The target is a YbjN domain-containing protein from a Chloroflexota bacterium.

Target sequence: MSKLDPFLEHLRFLGYEVQPDEQYVRAYHPTRWNLLVREFRGGVLFTTFLGGSAYAKQHPEAYLALINALNRGATVARFYADKDNDLVMEAYWPGPYDRESFAQFMDLWDEDTREHLVQQRDAPRFFE

Starting nanobody, numbered sequentially rather than by an antibody scheme: QVQLQESGGGLVQAGGSLRLSCAASGTLARFNYVGWYRQAPGKERELVAGINAIGLTSYADSVKSRFTISRDNAKNTVYLQMNSLKPEDTAVYYCAASENLARRGLYWGQGTQVTVSS

This is the structural model for those sequences.
């Protein structure tokens, strides 16, 4: 749709395959987290999910500590476990599209959701 | 609709090797995670190895250094290379994948039998 169009074009330049749907857009990437993109409260909401593993269910204090650490280190993203124990990673862009600012936002998103996650002890064991 | 098909199982002598393949319908880019699991008779299904969209891998302690998981996006396939096989590795091996944007949990393949004779 028109509001999302410049964001989606920017994602395509980053190598995402963009697949629009009625309520949101799915953006797929071979080496980055896939993204759910939608208009939200006058801006743009970017979301991805990681399944909580059996290990996460068996170690809830460690899982919450990991999530707290991700939030403490994050610049643009927020992290929380939903009712199904899945990790939600999301960030909100409140204003109009700007190429340079959005490029920086995407770099920070990658840092928050990928680089910081890799730094957490045993991080892969918590997710599926 | 996501479909996963395992192949490469069979009978092998202890000390031997097998490579399991998990072929996905559509593109692997749609999955944030692919894992190999196994279930021996009378036991619960257990994680063997997993790989996520950003390339991080994890392994069960029992297969560490003997098994390697890898991903080939061009072929839409995830592999499990199993070396130095032991009779204890005998199980049905399942491929499972998470299409995180669909929020549907793991999609499971049908399984492939691996039998390691002493």

All structures and binding effects here are computed estimates, untested by experiment.

Q: Would the Tyr33→Asn variant hurt the binder's grip on the target?

A: Yes, it is predicted to weaken binding. Tyr33 in CDR1 rests against target Glu128, which the shorter asparagine hardly reaches. The binder shifts, losing contacts with target Arg32 and Val118 and the hydrogen bond from its Asn32 to the target's Phe49 backbone. The large ring probably helps seat it. The starting design remains the reference.

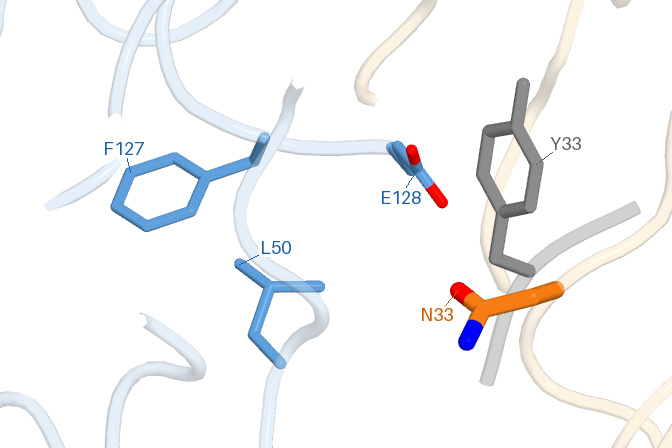
Tyr33→Asn near target Leu50, Phe127 and Glu128, with the old side chain gray, the new one orange and target residues blue. Only one of the repeated predictions is pictured each time, with dashes for its possible hydrogen bonds; a bond that most other predictions lack is treated as absent in the text.

Q: Would the variant with Ile54→Arg and Arg103→Lys be a stronger or a weaker candidate for binding?

A: Far weaker, the prediction suggests. In the reference, Ile54 touches target Arg32, Trp33 and Arg114, while Arg103 forms salt bridges with target Asp82 and Asp86. Placing arginine among target arginines might cause repulsion, but the variant cannot be positioned reliably, so contacts cannot settle the cause.

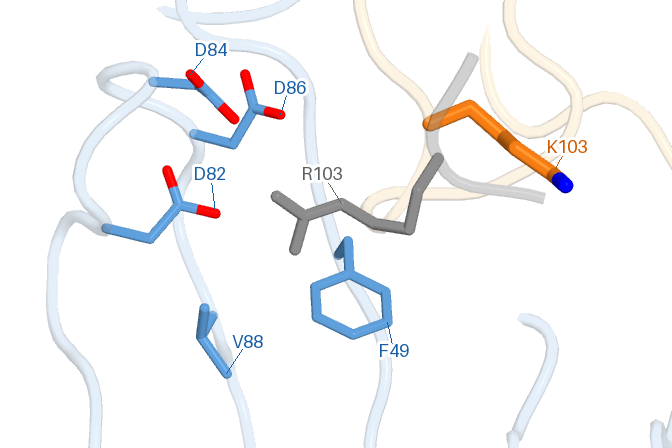
Arg103→Lys, overlaid on the reference pose, near target Phe49, Asp82 and Asp86.

Q: Is the variant with Ala53→Ile and Ser58→Ile a stronger binder than the reference?

A: Yes, it is modelled as stronger. In CDR2, Ala53 meets only target Trp33, whereas Ile53 also reaches Pro30 and Thr31. Ile58 keeps serine's contact with target Pro124 and adds Arg125. The larger side chains plausibly bury more nonpolar surface, though their contributions cannot be separated. Both enter the reference.

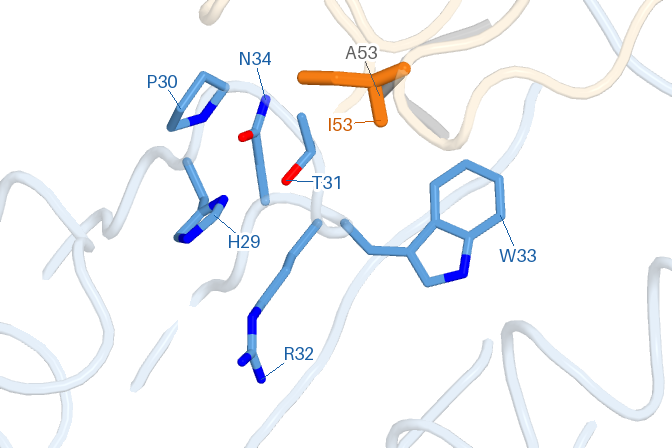
Ala53→Ile beside target Pro30, Thr31 and Trp33.

Q: Is it correct to say that the variant with Tyr33→His and Leu101→Tyr outperforms the reference?

A: Incorrect; it is predicted to underperform. Leu101 in CDR3 nestles among target Arg26, Tyr28, Asn34, Leu35 and Leu36. Tyrosine keeps only Arg26 and Leu36, hydrogen bonding to the former, and adds Phe49. His33 retains target Glu128 and bonds to its backbone, but binder Ser98 and Leu106 let go of that residue. The new bonds apparently do not repay the losses.

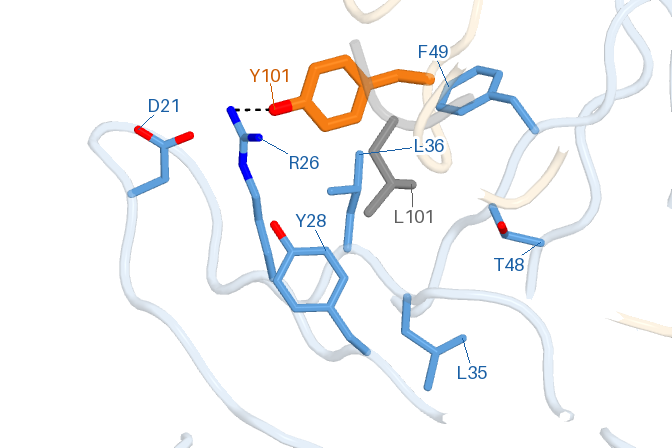
Leu101→Tyr among target Arg26, Tyr28, Leu36 and Phe49.

Q: Is the variant with Leu101→Arg and Leu106→Val a poorer binder than the reference?

A: No, it is expected to be equivalent. Arg101 leaves leucine's patch to lie against target Phe49 and pair with Asp86, while binder Arg103 loses its salt bridges. Val106 gives up leucine's contact with target Glu128, but binder Glu99 now pairs with target Arg26. Gains and losses seem to cancel, and the reference stays.

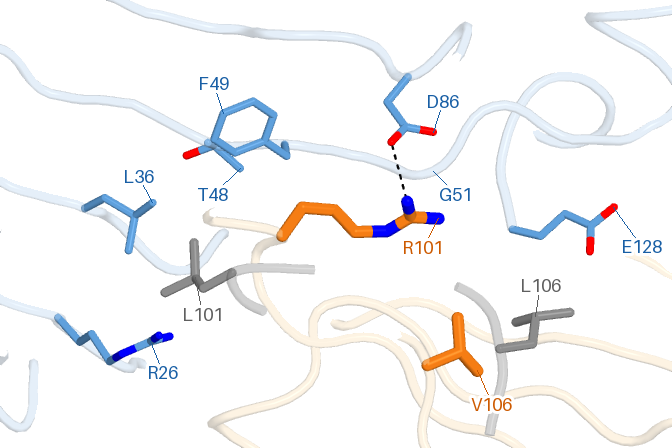
Leu101→Arg and Leu106→Val with target Phe49, Asp86 and Glu128.

Q: Would the variant with Tyr33→Ile and Ile58→Asn hurt the binder's grip?

A: Yes, predicted binding falls sharply. Ile33 has no lasting contact to replace tyrosine's with target Glu128. Asn58 trades packing against target Pro124 and Arg125 for a hydrogen bond to the Phe127 backbone. Binder Asn32 and Asn52 also leave target Trp33. Lost packing may outweigh the new polar contacts, though either substitution could be responsible.

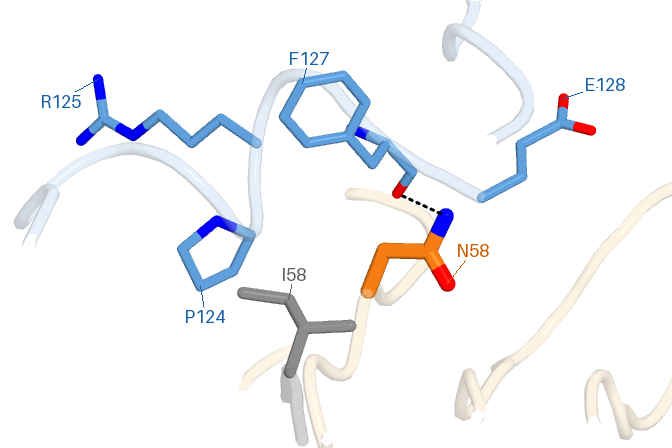
Ile58→Asn near target Pro124, Arg125 and Phe127.

Q: Would the Asn32→Arg variant be a stronger or a weaker candidate?

A: Much weaker, as modelled. Asn32 in CDR1 sits against target Trp33 and hydrogen bonds to Asn34, whereas arginine touches Leu50 instead. Binder Asn52, Ile53 and Asn100 lose packing too. This position appears to suit a compact polar group, with a long charged chain unsettling its neighbours.

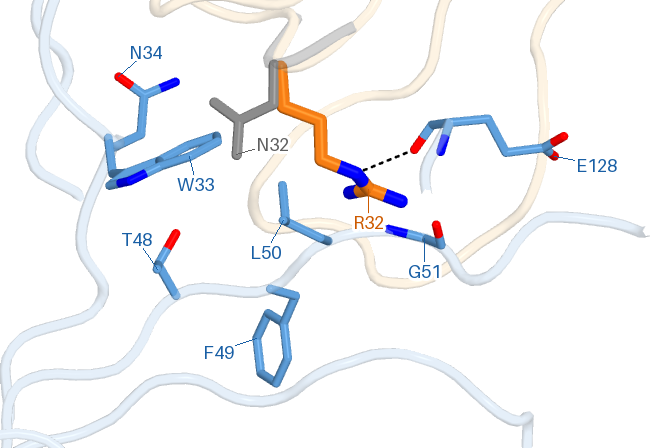
Asn32→Arg among target Trp33, Asn34 and Leu50.

Q: Is the variant with Asn100→Phe and Arg103→Trp a stronger binder than the reference?

A: No, it is predicted to be weaker. Phe100 gives up asparagine's hydrogen bonds to target Thr48 and the Phe49 backbone, and takes over target Tyr28, Asn34 and Leu35 from binder Leu101. Trp103 loses arginine's salt bridges and finds no stable partner. The added CDR3 bulk seems mostly to compete for surface already covered.

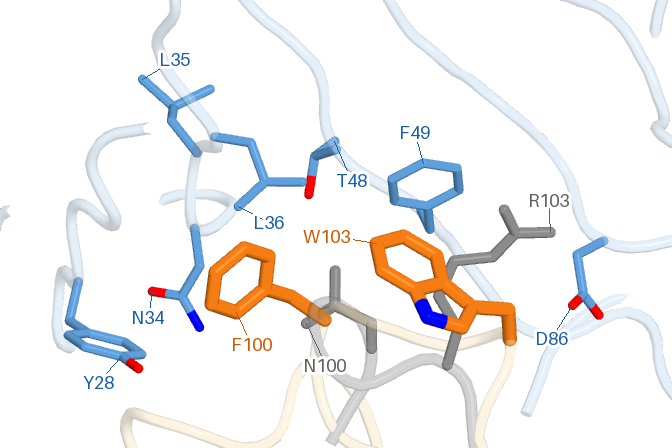
Asn100→Phe and Arg103→Trp with target Tyr28, Leu35, Phe49 and Asp86.

Q: Is it correct to say that the Leu101→Ala variant outperforms the reference?

A: Incorrect; its computed binding is far worse. Alanine loses leucine's whole patch and only grazes target Phe49, while binder Ser98 and Asn100 lose hydrogen bonds to the target backbone. Since arginine is tolerated here alongside Val106, the likely problem is that a methyl group is too short to find substitute contacts.

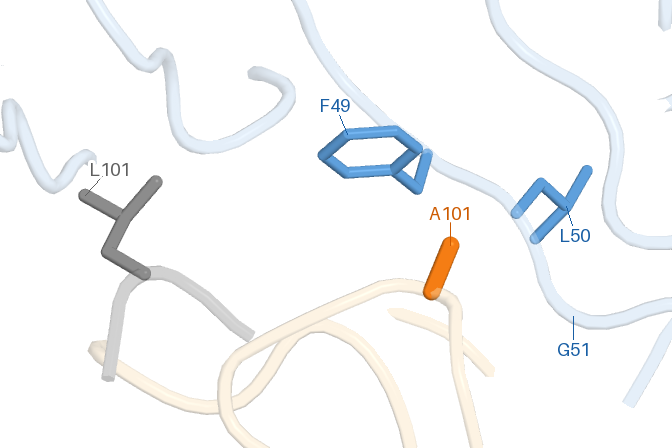
Leu101→Ala near target Phe49, Leu50 and Gly51, with the reference binder overlaid on the new pose.

Q: Is the variant with Leu56→Met and Ser98→Lys a poorer binder than the reference?

A: No, it is predicted to be better. In CDR2, Met56 keeps leucine's contacts with target Val118 and Pro124 and extends to Leu117 and Ala123. In CDR3, Lys98 exchanges serine's hydrogen bond to the target's Glu128 backbone for packing against Gly51 and Glu128. Flexible methionine may fit its nonpolar patch more fully, but lysine could also contribute. Both are carried forward.

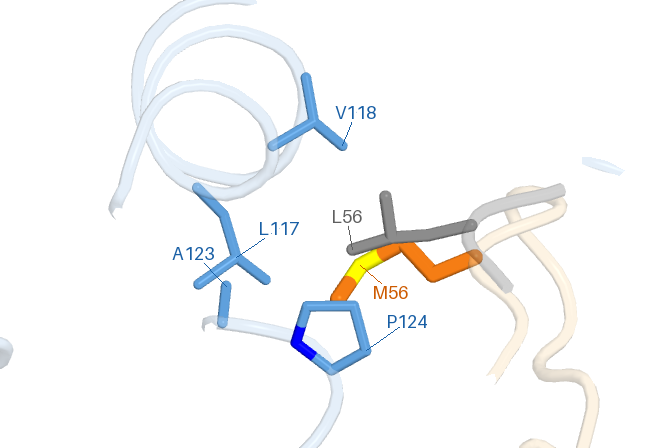
Leu56→Met beside target Leu117, Val118, Ala123 and Pro124.

Q: Would the variant with Met56→Leu and Ile58→Ser hurt the binder's grip?

A: Yes, it is expected to weaken binding. Both substitutions restore starting residues. Leu56 loses target Leu117 and Ala123, and Ser58 touches target Pro124 in place of Arg125. Because binder Lys98 remains, the result supports the value of the Met56 and Ile58 pair, probably through broader packing.

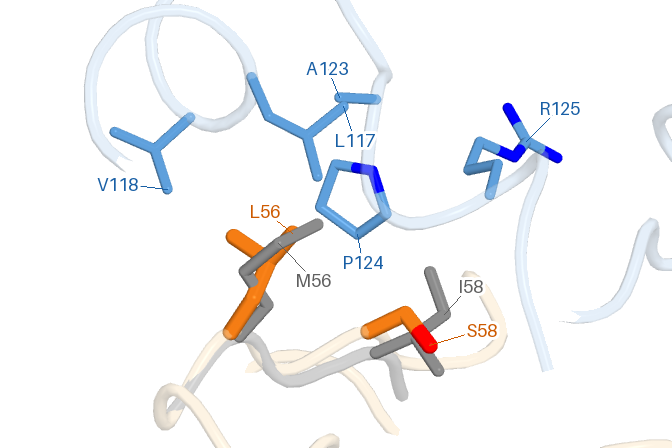
Met56→Leu and Ile58→Ser with target Leu117, Ala123, Pro124 and Arg125.

Q: Would the Ala102→Arg variant be a stronger or a weaker candidate?

A: Neither; it seems equivalent in the prediction. Ala102 in CDR3 has no consistent partner. Arginine reaches target Arg26, but brings positive charges together, so repulsion may offset the added packing. The reference keeps alanine.

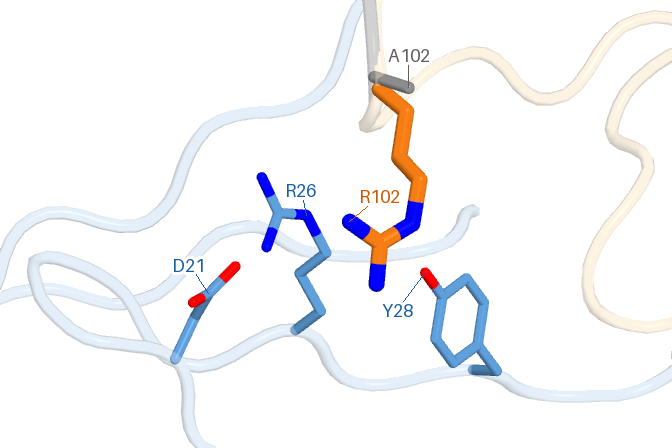
Ala102→Arg near target Asp21, Arg26 and Tyr28.

Q: Is the variant with Ile53→Val and Ile58→Leu a stronger binder than the reference?

A: No, it is modelled as equivalent. Val53 retains target Pro30 and Trp33 and adds Thr31 and Arg32, while Leu58 touches target Pro124 as well as Arg125. The extra contacts bring no evident gain, suggesting that similar aliphatic side chains do the same job. Both isoleucines stay.

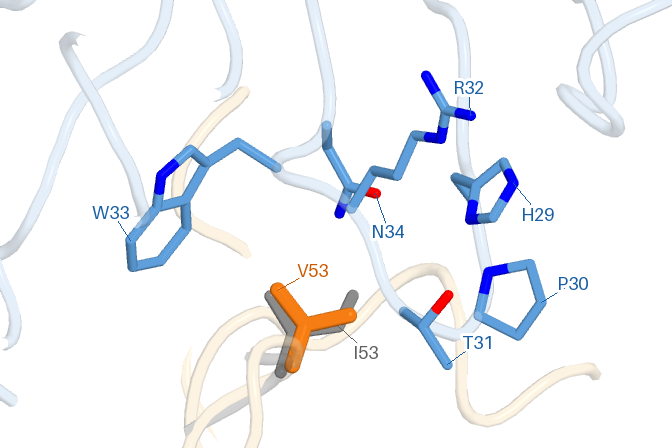
Ile53→Val beside target Pro30, Thr31, Arg32 and Trp33.

Q: Is it correct to say that the variant with Ile54→Val and Asn100→Tyr outperforms the reference?

A: Incorrect; it is expected to underperform. Val54 keeps isoleucine's partners, target Trp33 and Arg114. Tyr100 abandons the hydrogen bonds to target Thr48 and Phe49, lying against Asn34, Leu35, Leu36 and Phe49 and bonding to the Leu35 backbone. As with binder Phe100, a ring may substitute poorly for asparagine, although neither ring is tested alone.

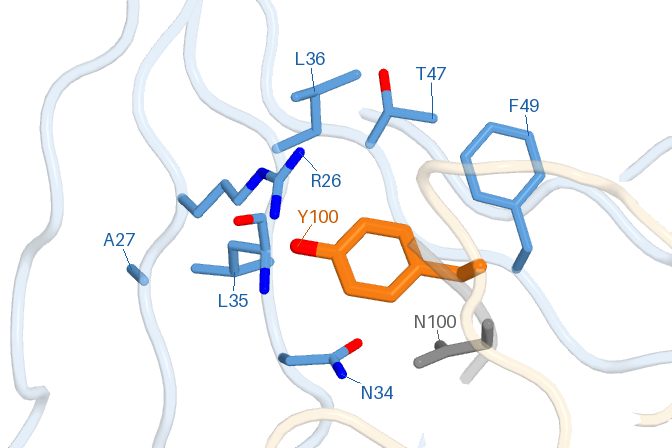
Asn100→Tyr among target Asn34, Leu35, Leu36 and Phe49.

Q: Is the Asn52→Phe variant a poorer binder than the reference?

A: No, it is predicted to be better. Asn52 in CDR2 touches only target Trp33, while phenylalanine spans Trp33, Leu50, Pro124 and Phe127. The ring probably fills a hydrophobic hollow that the small amide leaves open. Some contacts elsewhere rearrange, but the gain traces to this single substitution, which joins the reference.

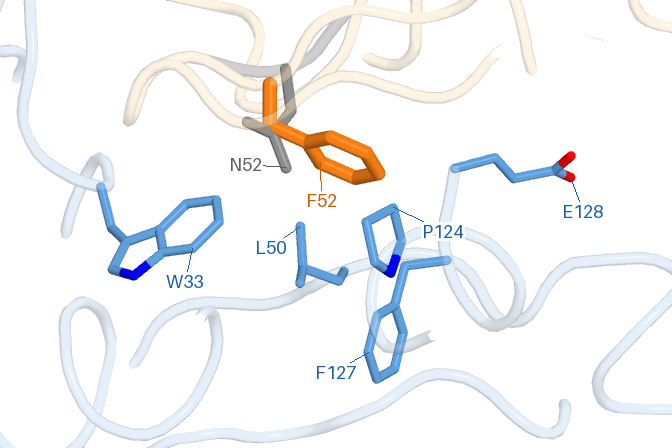
Asn52→Phe among target Trp33, Leu50, Pro124 and Phe127.

Q: Would the variant with Tyr33→Trp and Leu101→Lys hurt the binder's grip?

A: No, predicted binding holds steady. Trp33 preserves a large ring against target Glu128. Lys101 loses leucine's broad packing and merely brushes target Tyr24, Leu36 and Phe49. A new hydrogen bond from binder Tyr37 to target Glu128 may compensate, but the contacts do not really explain this tolerance. Neither substitution is kept.

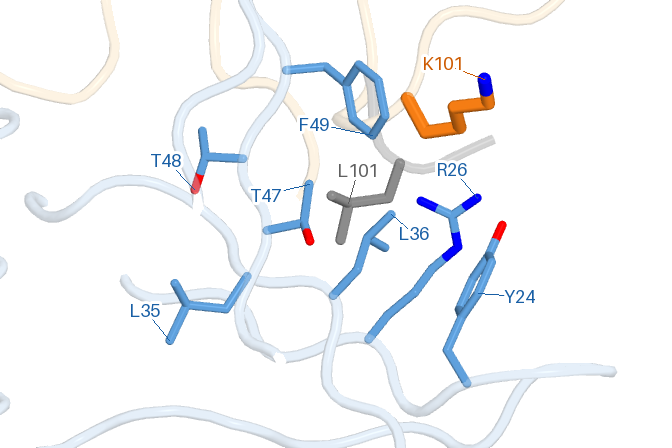
Leu101→Lys near target Tyr24, Leu36 and Phe49.

Q: Would the variant with Thr57→Ser and Arg103→Gln be a stronger or a weaker candidate?

A: Neither; computed binding is about the same. Threonine and serine at CDR2 position 57 both just skim target Pro124. Gln103 loses arginine's packing with target Phe49 and its salt bridges to Asp82 and Asp86. Those bridges may be worth little overall, since pairing charges costs them some hydration. The reference is unchanged.

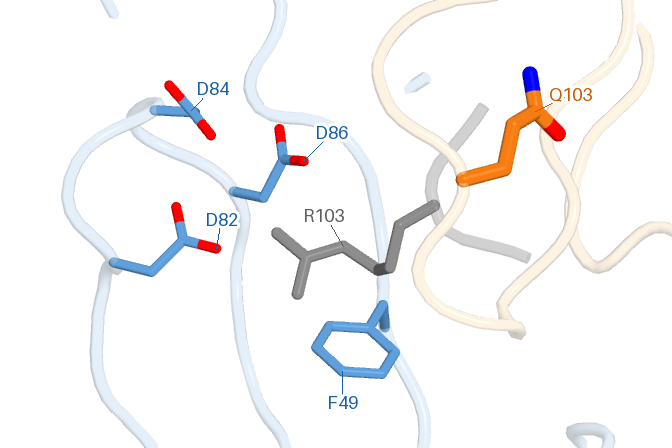
Arg103→Gln near target Phe49, Asp82 and Asp86.

Q: Is the variant with Ile53→Val and Ile54→Glu a stronger binder than the reference?

A: No, it is predicted to be weaker. Val53 swaps target Pro30 for Arg32. Glu54 lies against target Trp33 and Arg114, as isoleucine does, without forming a salt bridge. Given the earlier tolerance of Val53, an unpaired charge at position 54 is the likelier cause, though it is not isolated. Neither substitution is kept.

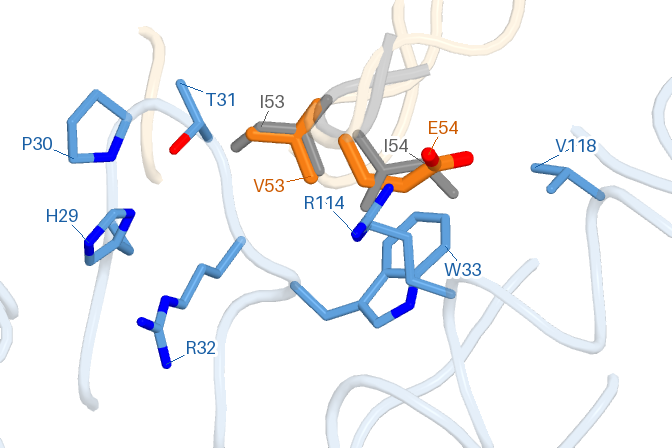
Ile53→Val and Ile54→Glu with target Pro30, Arg32, Trp33 and Arg114.

The best design carries Asn52→Phe, Ala53→Ile, Leu56→Met, Ser58→Ile and Ser98→Lys. It is predicted to bind far better than the start, with a confidently modelled interface.

Final sequence: QVQLQESGGGLVQAGGSLRLSCAASGTLARFNYVGWYRQAPGKERELVAGIFIIGMTIYADSVKSRFTISRDNAKNTVYLQMNSLKPEDTAVYYCAAKENLARRGLYWGQGTQVTVSS

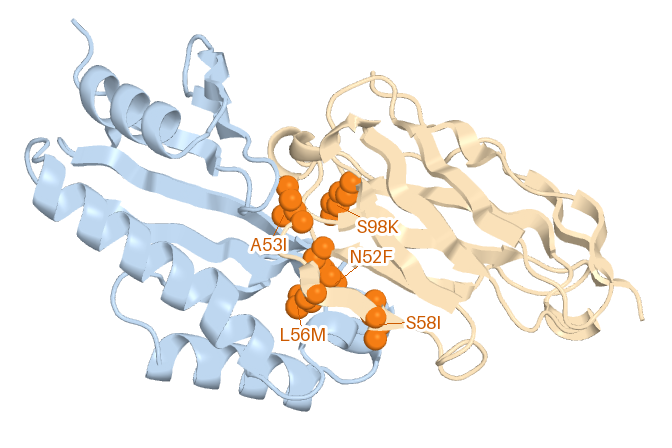
The final complex, with the target pale blue, the binder pale orange and side chains that differ from the start as orange spheres.

The predictions favor a binder with a nonpolar CDR2. That means phenylalanine at 52 between target Trp33, Leu50, Pro124 and Phe127, branched aliphatic residues at 53 and 54 around target Trp33, methionine at 56 against target Leu117 and Val118, and isoleucine or leucine at 58 beside target Pro124 and Arg125.

Elsewhere on the binder, they favor compact, hydrogen-bonding asparagines at 32 and 100, a large aromatic ring at 33, and leucine at 101, where long basic side chains are also tolerated in combination with other substitutions. Lys98 pairs with target Asp86 in the final model, though its own contribution is unknown, and the salt bridges of binder Arg103 appear dispensable.

The predictions argue most directly against arginine at 32, asparagine at 33 and alanine at 101. On the less certain evidence of paired substitutions, they also discourage a charge at 54, a small polar residue at 58 and an aromatic ring at 100.